The target is acyl-CoA-binding domain-containing protein 5-like from Eumetazoa, or possibly one domain of it.

Target sequence: MPNLLSHPGSFQPTNEMMLKFYGFYKQATEGPCKLSRPGFWDPIGRYKWDAWSSLGDMTKEEAMIAYVEEIKKFIYLVDLVYL

Starting minibinder: DDDDKEEKWLAIEFFIIMGGIAALFLKLLKARIRAKKNGDDKKYKKEKKKIEKDLQKHKKKEDKAMDEIIKLMAKREKKKKKKKKKKKKQ

Co-folded model of the target and the binder:
């Protein structure tokens, strides 16, 4: 039975998925974003900021739940592809 | 070929990080639910502090891995933009 480590090249996280988990992680550990948006010279910082700030007033507990629920969706999709 | 190896390693690292963080979040959520049912805030605060120590213990490693993933994402987008510009100039 193959595992994800045997086939990492057939499965890769999308940019949207990585940013979604980044946003939930920051909200869950640090709370709502209080930082100013980075300048145009820092496009990577802007992607990170946008992902985090878009969650608004989501509480740390809500963000933890959202993170876990997103991983469940991901595991479910992997099971469907695998099966 | 070096790019393929880096991408595979980062995908594995990403899964390990996601799983570890999710497990800690689940522990916190379960502790909160038990405290709410039992009305035992003192036990919840003790359990929460223990789990937060574990989370902080690995936070530097997890933050670094997330930064590496974001850098790879930006690298992929730069390559896509360069290919589009070359195609339009032809």
């Amino acid at each position: 039975m193959p595992n994800l480590l045997s086939h990492p090249g057939s499965f890769q996280p999308t940019n949207e998925m990585m940013l979604k988990f980044y946003g939930f992680y920051k909200q869950a550990t640090e709370g709502p974003c209080k930082l100013s948006r980075p300048g145009f010279w820092d496009p990577i910082g802007r992607y990170k900021w946008d992902a985090w700030s878009s969650l608004g007033d989501m509480t740390k507990e809500e963000a933890m739940i959202a993170y876990v629920e997103e991983i469940k969706k991901f595991i479910y999709l992997v099971d469907l592809v695998y099966l | 070929d070096d790019d393929d190896k880096e991408e595979k390693w980062l995908a594995i690292e990403f899964f390990i990080i996601m799983g570890g963080i999710a497990a800690l979040f689940l522990k916190l959520l379960k502790a909160r639910i038990r405290a709410k049912k039992n009305g035992d805030d003192k036990k919840y605060k003790k359990e929460k502090k223990k789990i937060e120590k574990d989370l902080q213990k690995h936070k530097k490693k997890e933050d670094k891995a997330m930064d590496e993933i974001i850098k790879l994402m930006a690298k992929r987008e730069k390559k896509k933009k360069k290919k589009k510009k070359k195609k339009k100039k032809q």

All structures and binding changes here are computed, and none has been checked by experiment.

What happens when the binder receives A11->S and R76->Q? A11, on its first helix, grazes target F11 and P13, while R76, on its second, lies loosely against target Q12, P13, N15 and M18. Predicted binding is essentially unchanged, so the starting design remains the reference. S11 settles against target F11 and Q12, but Q76 only brushes Q12, and the small gain and loss may cancel.

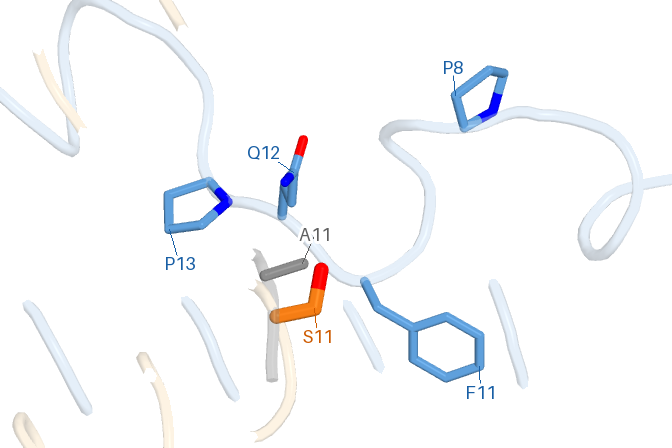
Binder A11->S beside target F11, Q12 and P13, with the old side chain gray, the new one orange and target residues blue. Only one of the repeated predictions is pictured each time, with dashes for its possible hydrogen bonds; some don't hold up in repeat predictions, and the text doesn't count them.

How does a mutant with M18->L and I70->M fare? Binder M18 rests on target F21 and I71, and binder I70 on target I44 and K48. It is predicted to bind more tightly and becomes the reference. L18 keeps the same partners, while M70 lies against target M18 and I44. Leucine may fill its hydrophobic site with less flexibility to lose, or the unbranched methionine may fit better at 70.

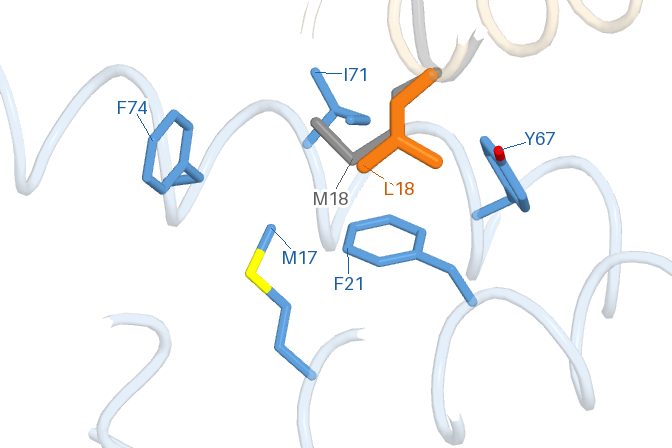
Binder M18->L among target F21, Y67 and I71.

What about A11->L, I21->H and L29->F? In the reference, A11 meets target F11 and Q12, I21 meets target Y25 and Y67, and L29 meets target E61 and M64. Predicted binding is weaker, and the mutant is dropped. The binder shifts, with L11 adding target P13, H21 staying on the tyrosines and F29 contacting target M64 and I65. Binder F14 loses target P13 and M18, which suggests that the new side chains are accommodated at a cost elsewhere.

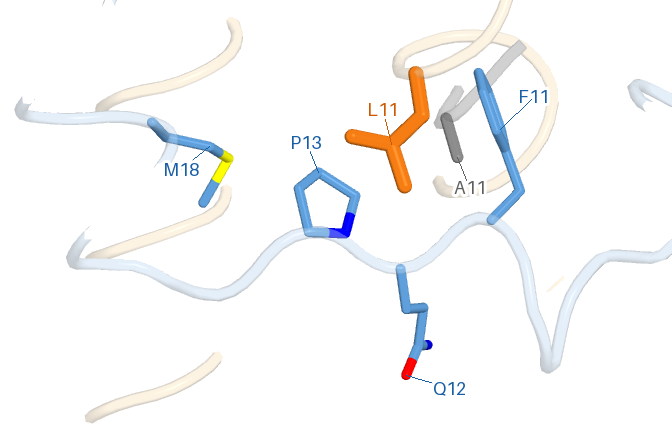
Binder A11->L near target F11, Q12, P13 and M18.

Do L55->R and K59->M help or hurt? L55 has a backbone hydrogen bond with target Y25, and K59 lies along target Y22 and Y25. The pair is expected to hurt and is not kept. R55 only skims target T29, and M59 has little contact with target Y25 and E30. Other binder residues pick up Y25, apparently without making up for the looser fit.

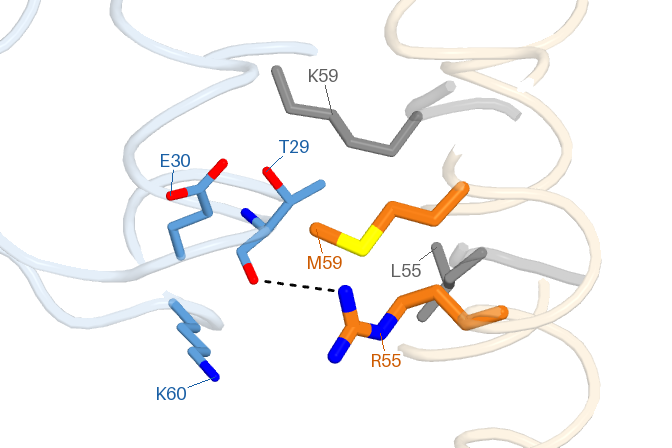
Binder K59->M and L55->R near target T29, E30 and K60, with the old binder overlaid on the new pose.

What comes of combining A11->F, L18->M and F25->I? A11 touches target F11 and Q12, L18 touches target F21 and I71, and F25 nestles among target Y25, A28, T29, M64 and Y67. Predicted binding is sharply reduced, so the reference stands. The mutant cannot be placed reliably on the target, leaving no contacts to interpret. Losing the well-surrounded ring at 25 is a plausible cause, though bulk at 11 and the return to methionine at 18 could contribute.

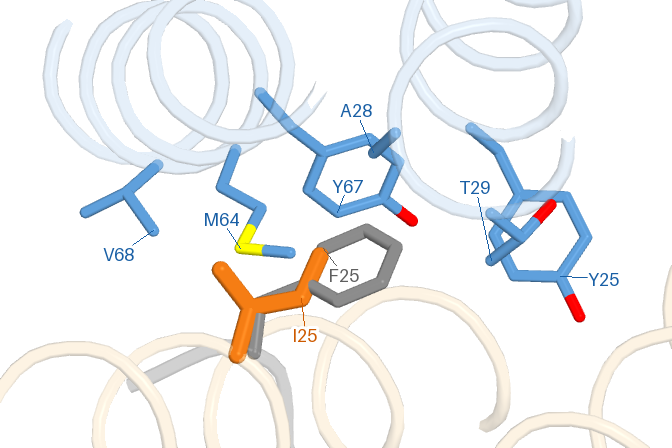
Binder F25->I with target Y25, A28, T29, M64 and Y67.

How does L29->F do when paired with I21->V? Binder I21 sits against target Y25 and Y67, and L29 against target E61 and M64. This mutant is predicted to bind much more weakly and is discarded. V21 keeps both tyrosines and F29 contacts target M64 and I65, while binder F15 loses target P13 and M17. Both mutants carrying F29 lose ground, hinting that the ring is too bulky, but both also replace I21.

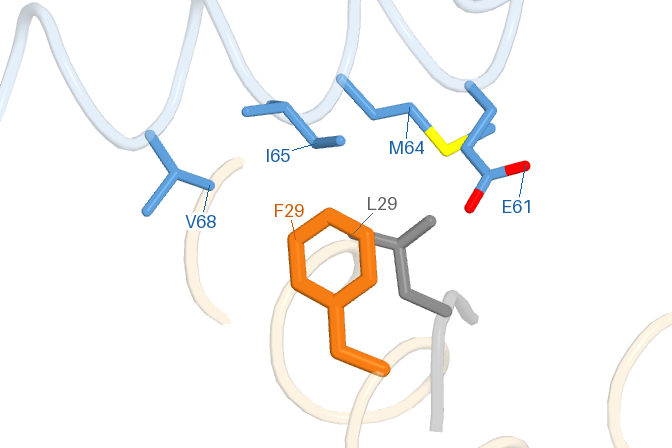
Binder L29->F beside target E61, M64, I65 and V68.

What is the effect of E7->Q with F14->K? E7 is only just in reach of target Q12, whereas F14 covers target P13 and M18. Predicted binding is far weaker, and neither mutation is kept. Q7 gains a hydrogen bond to target Q12, but K14 finds no lasting partner. The likely problem is that a charged side chain leaves the hydrophobic patch uncovered.

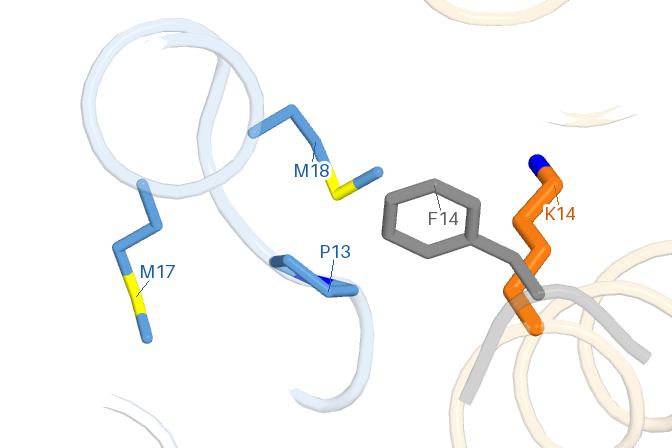
Binder F14->K near target P13, M17 and M18.

Where do A22->G and K71->I lead? A22 touches target Y67, and K71 has no stable contact with the target. Predicted binding is improved, making this the new reference. G22 lies lightly against target Y67, V68 and I71, binder I71 grazes target I44, and binder L18 gains target Y67. Glycine usually costs helix stability, but removing a methyl group may let this helix sit closer. Such light contacts do not reveal which mutation matters.

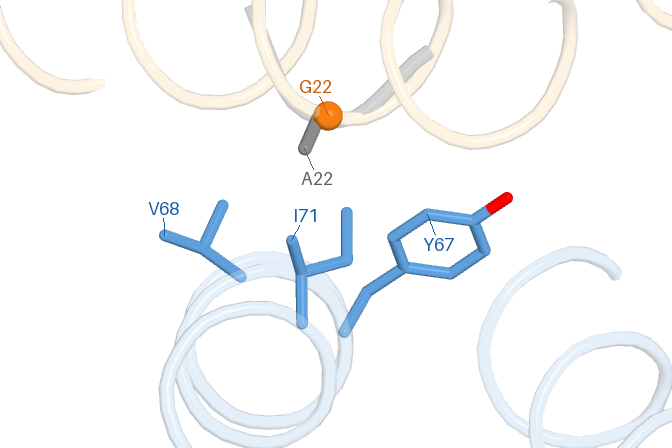
Binder A22->G facing target Y67, V68 and I71.

What do E7->L and F15->I do? E7 brushes target Q12, and F15 spreads over target F11, P13, M17 and F74. Predicted binding stays about the same, and the reference is retained. L7 remains marginal, and I15 keeps only target F74. Binder L29 and K59 gain packing elsewhere, but the contacts do not clearly explain why losing the ring costs so little.

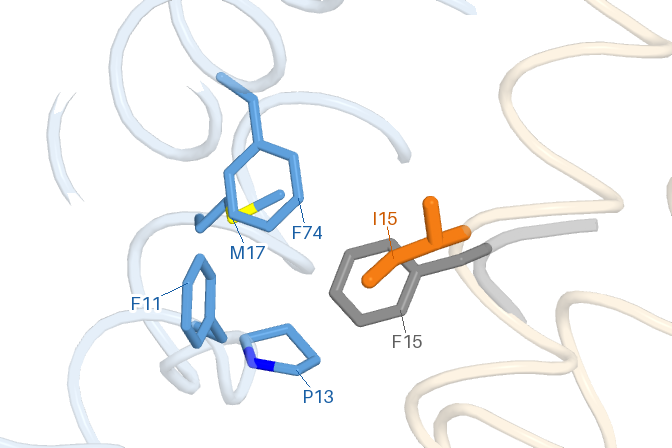
Binder F15->I among target F11, P13, M17 and F74.

How about L28->I together with I69->K? L28 leans on target M64, and I69 on target M18. The mutant is predicted to bind more weakly and is set aside. I28 still meets M64, while K69 contacts target P13 and M18 and hydrogen bonds to the P13 backbone. Partly burying a charge on this nonpolar surface may cost more than the bond returns, although I28 could share the blame.

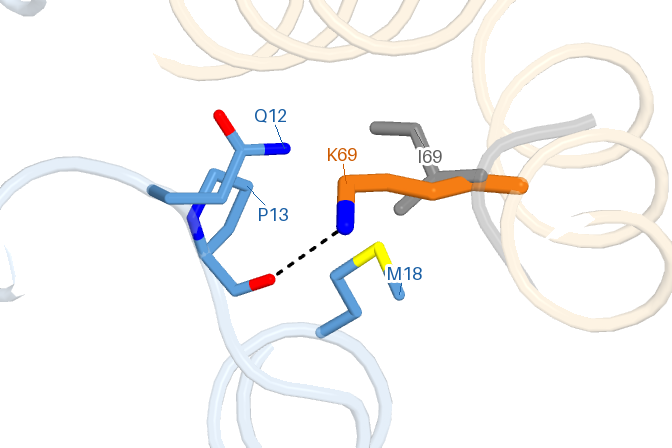
Binder I69->K beside target Q12, P13 and M18.

What follows from F25->Y and R32->N? Binder F25 occupies the site lined by target Y25, A28, T29, M64 and Y67, and R32 makes slight contact with target E61. Predicted binding is greatly reduced, so the reference holds. The new tyrosine keeps target A28, M64 and Y67 but loses the rest, and N32 hydrogen bonds to target E61. The site may have no good place for a hydroxyl, and removing a positive charge near E61 may add to the penalty.

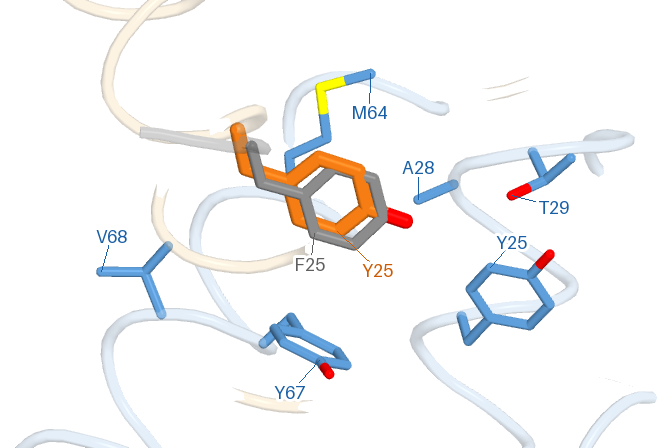
Binder F25->Y among target Y25, A28, T29, M64 and Y67.

How do E7->K and L55->F play out? E7 sits at the fringe of target Q12, and L55 has its backbone hydrogen bond with target Y25. Together they are expected to hurt, and both are dropped. K7 stays peripheral and F55 lies on target Y25 and T29, but the binder moves and its F15 loses target P13 and M17. Fitting the larger ring may disturb packing at the other end of the interface.

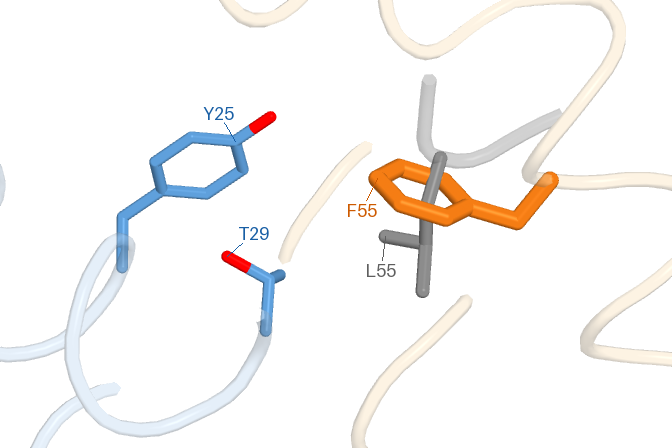
Binder L55->F next to target Y25 and T29.

What if E7->V, F15->Y and K36->R come together? E7 hardly reaches target Q12, F15 covers target F11, P13, M17 and F74, and K36 has no regular partner. Predicted binding is stronger, and all three pass into the reference. V7 rests against target Q12, R36 forms a salt bridge with target E61, and Y15 hydrogen bonds to the backbone of target F11 while keeping P13 and F74. Any of these could help. Unlike the tyrosine at 25, this one finds a hydrogen-bond partner.

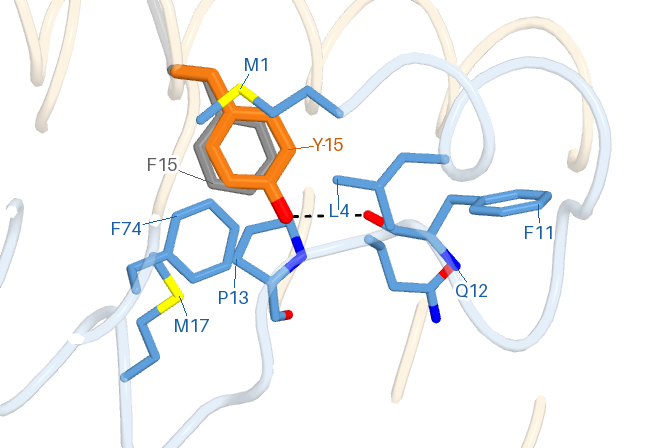
Binder F15->Y with target F11, P13, M17 and F74.

What is the result of K59->T and M66->I? K59 lies against target Y25, and M66 spans target M18, L19, Y22 and K48. The mutant is predicted to bind more tightly and takes over as the reference. T59 holds on to target Y25, I66 contacts target M18, Y22 and Y25, and binder E62 also joins Y25. The shorter, branched side chains may let the second helix fit more closely around that tyrosine.

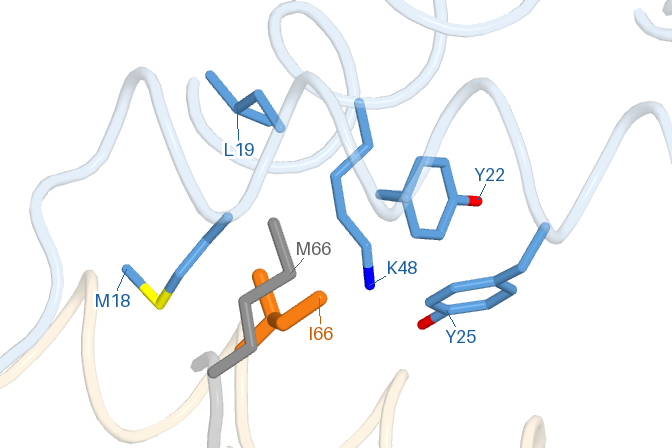
Binder M66->I among target M18, L19, Y22, Y25 and K48.

How does the binder respond to T59->L, D67->W and M70->T? T59 touches target Y25, D67 makes a salt bridge with target K48, and M70 now reaches target N15, L19, I44 and Y47. Predicted binding is much weaker, and the mutant is rejected. L59 adds target T29 and W67 meets target I44, but the salt bridge from 67 is gone and T70 merely grazes target N15 and M18. The new packing probably cannot replace both the charge pair and methionine's reach.

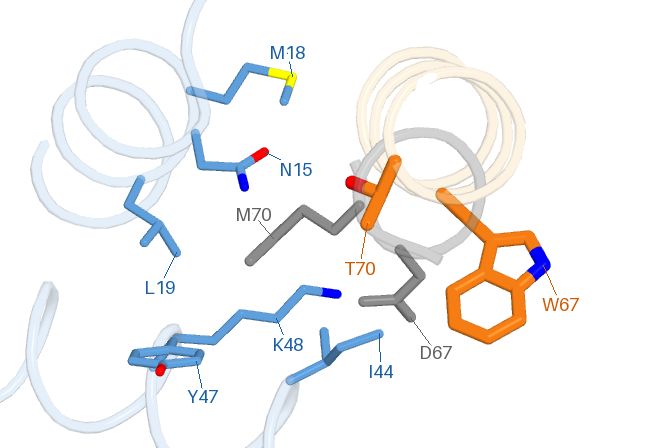
Binder M70->T and D67->W near target N15, L19, I44, Y47 and K48.

What happens with L28->I, M73->R and R76->N? L28 contacts target M64, M73 hovers by target Q12 through N15 and M18, and R76 hydrogen bonds to target Q12. There is no clear change in predicted binding, so the reference stays. I28 keeps M64, R73 hydrogen bonds to target N15 and the P13 backbone, and N76 loses steady contact. The polar gains and losses may roughly balance.

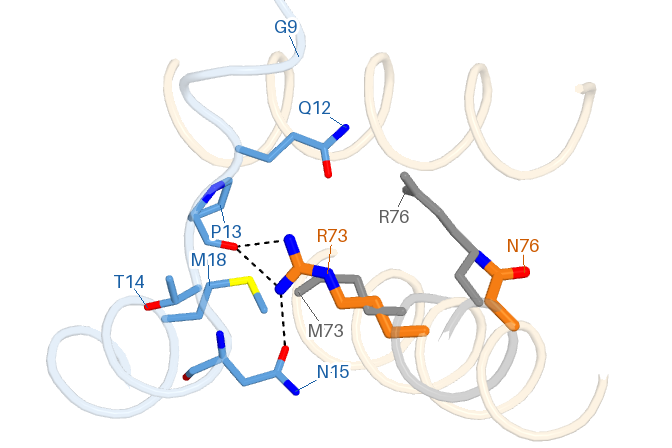
Binder M73->R and R76->N beside target Q12, P13, T14 and N15.

How does V7->K fare alongside F14->M? V7 rests on target Q12, and F14 on target P13 and M18. This mutant is predicted to bind far more weakly and is not carried forward. The binder repositions, with K7 meeting target F11 and Y82 and M14 meeting target M18 and F74, while binder Y15 loses its bond to target F11. With both lysine and methionine at 14 appearing in poor mutants, the ring may help hold the helix in place, though position 7 changes each time too.

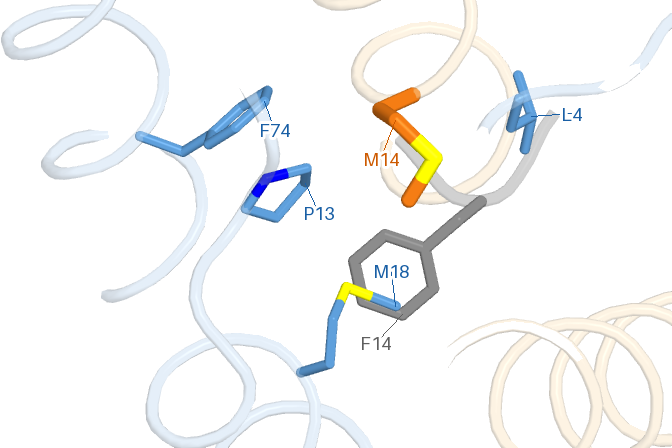
Binder F14->M near target P13, M18 and F74, with the old binder overlaid on the new pose.

What do L18->P, L28->A and M73->Q bring? L18 contacts target F21 and Y67, with a backbone hydrogen bond to the latter. L28 meets target M64, and M73 loosely borders target Q12 through N15 and M18. Predicted binding is severely reduced, and the reference is kept. No trustworthy arrangement of the complex emerges. Proline is the main suspect, since it disrupts a helix and here falls in the middle of the binding face, but the other mutations may contribute.

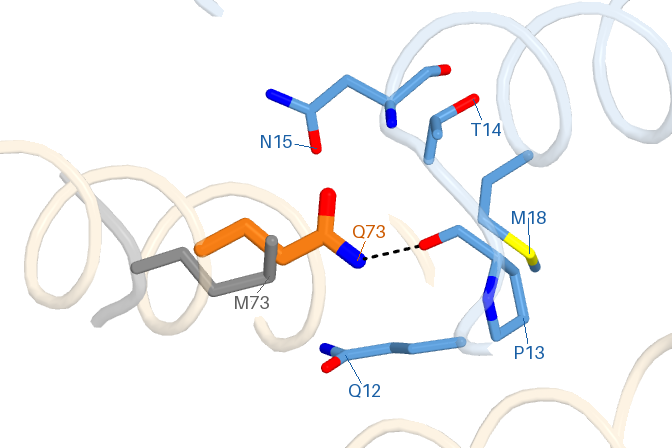
Binder M73->Q with target Q12, P13, T14, N15 and M18.

The best design overall carries E7->V, F15->Y, M18->L, A22->G, K36->R, K59->T, M66->I, I70->M and K71->I. Its predicted binding is far stronger than that of the starting design, and its interface is modelled with confidence.

Final sequence: DDDDKEVKWLAIEFYIILGGIGALFLKLLKARIRARKNGDDKKYKKEKKKIEKDLQKHTKKEDKAIDEIMILMAKREKKKKKKKKKKKKQ

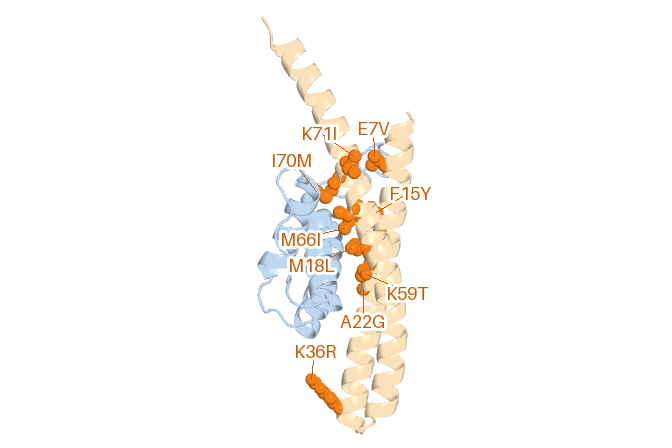
The final complex, with the target pale blue, the binder pale orange and side chains that differ from the start as orange spheres.

For this target, the predictions favor a closely fitted hydrophobic face across two helices. On the binder's first helix, that means phenylalanine at 14 over target P13 and M18, leucine at 18 against target F21 and Y67, and phenylalanine at 25 among target Y25, A28, T29, M64 and Y67. Aliphatic I21, L28 and L29 support them, and tyrosine at 15 adds a hydrogen bond to the target backbone.

On the second helix, they favor compact T59 and I66 around target Y25, a nonpolar residue at 69 against target M18, and a long, flexible M70 reaching target L19, I44 and Y47. Charges suit places where they have partners, as binder R32, D63 and D67 do in target E61, K26 and K48, respectively.

The predictions disfavor lysine at 14 or 69, replacing the phenylalanines at 14 and 25, proline at 18, bulkier residues at 29 or 55, and giving up D67 and M70 together. Because every mutant combines mutations, each preference at a single position remains an inference.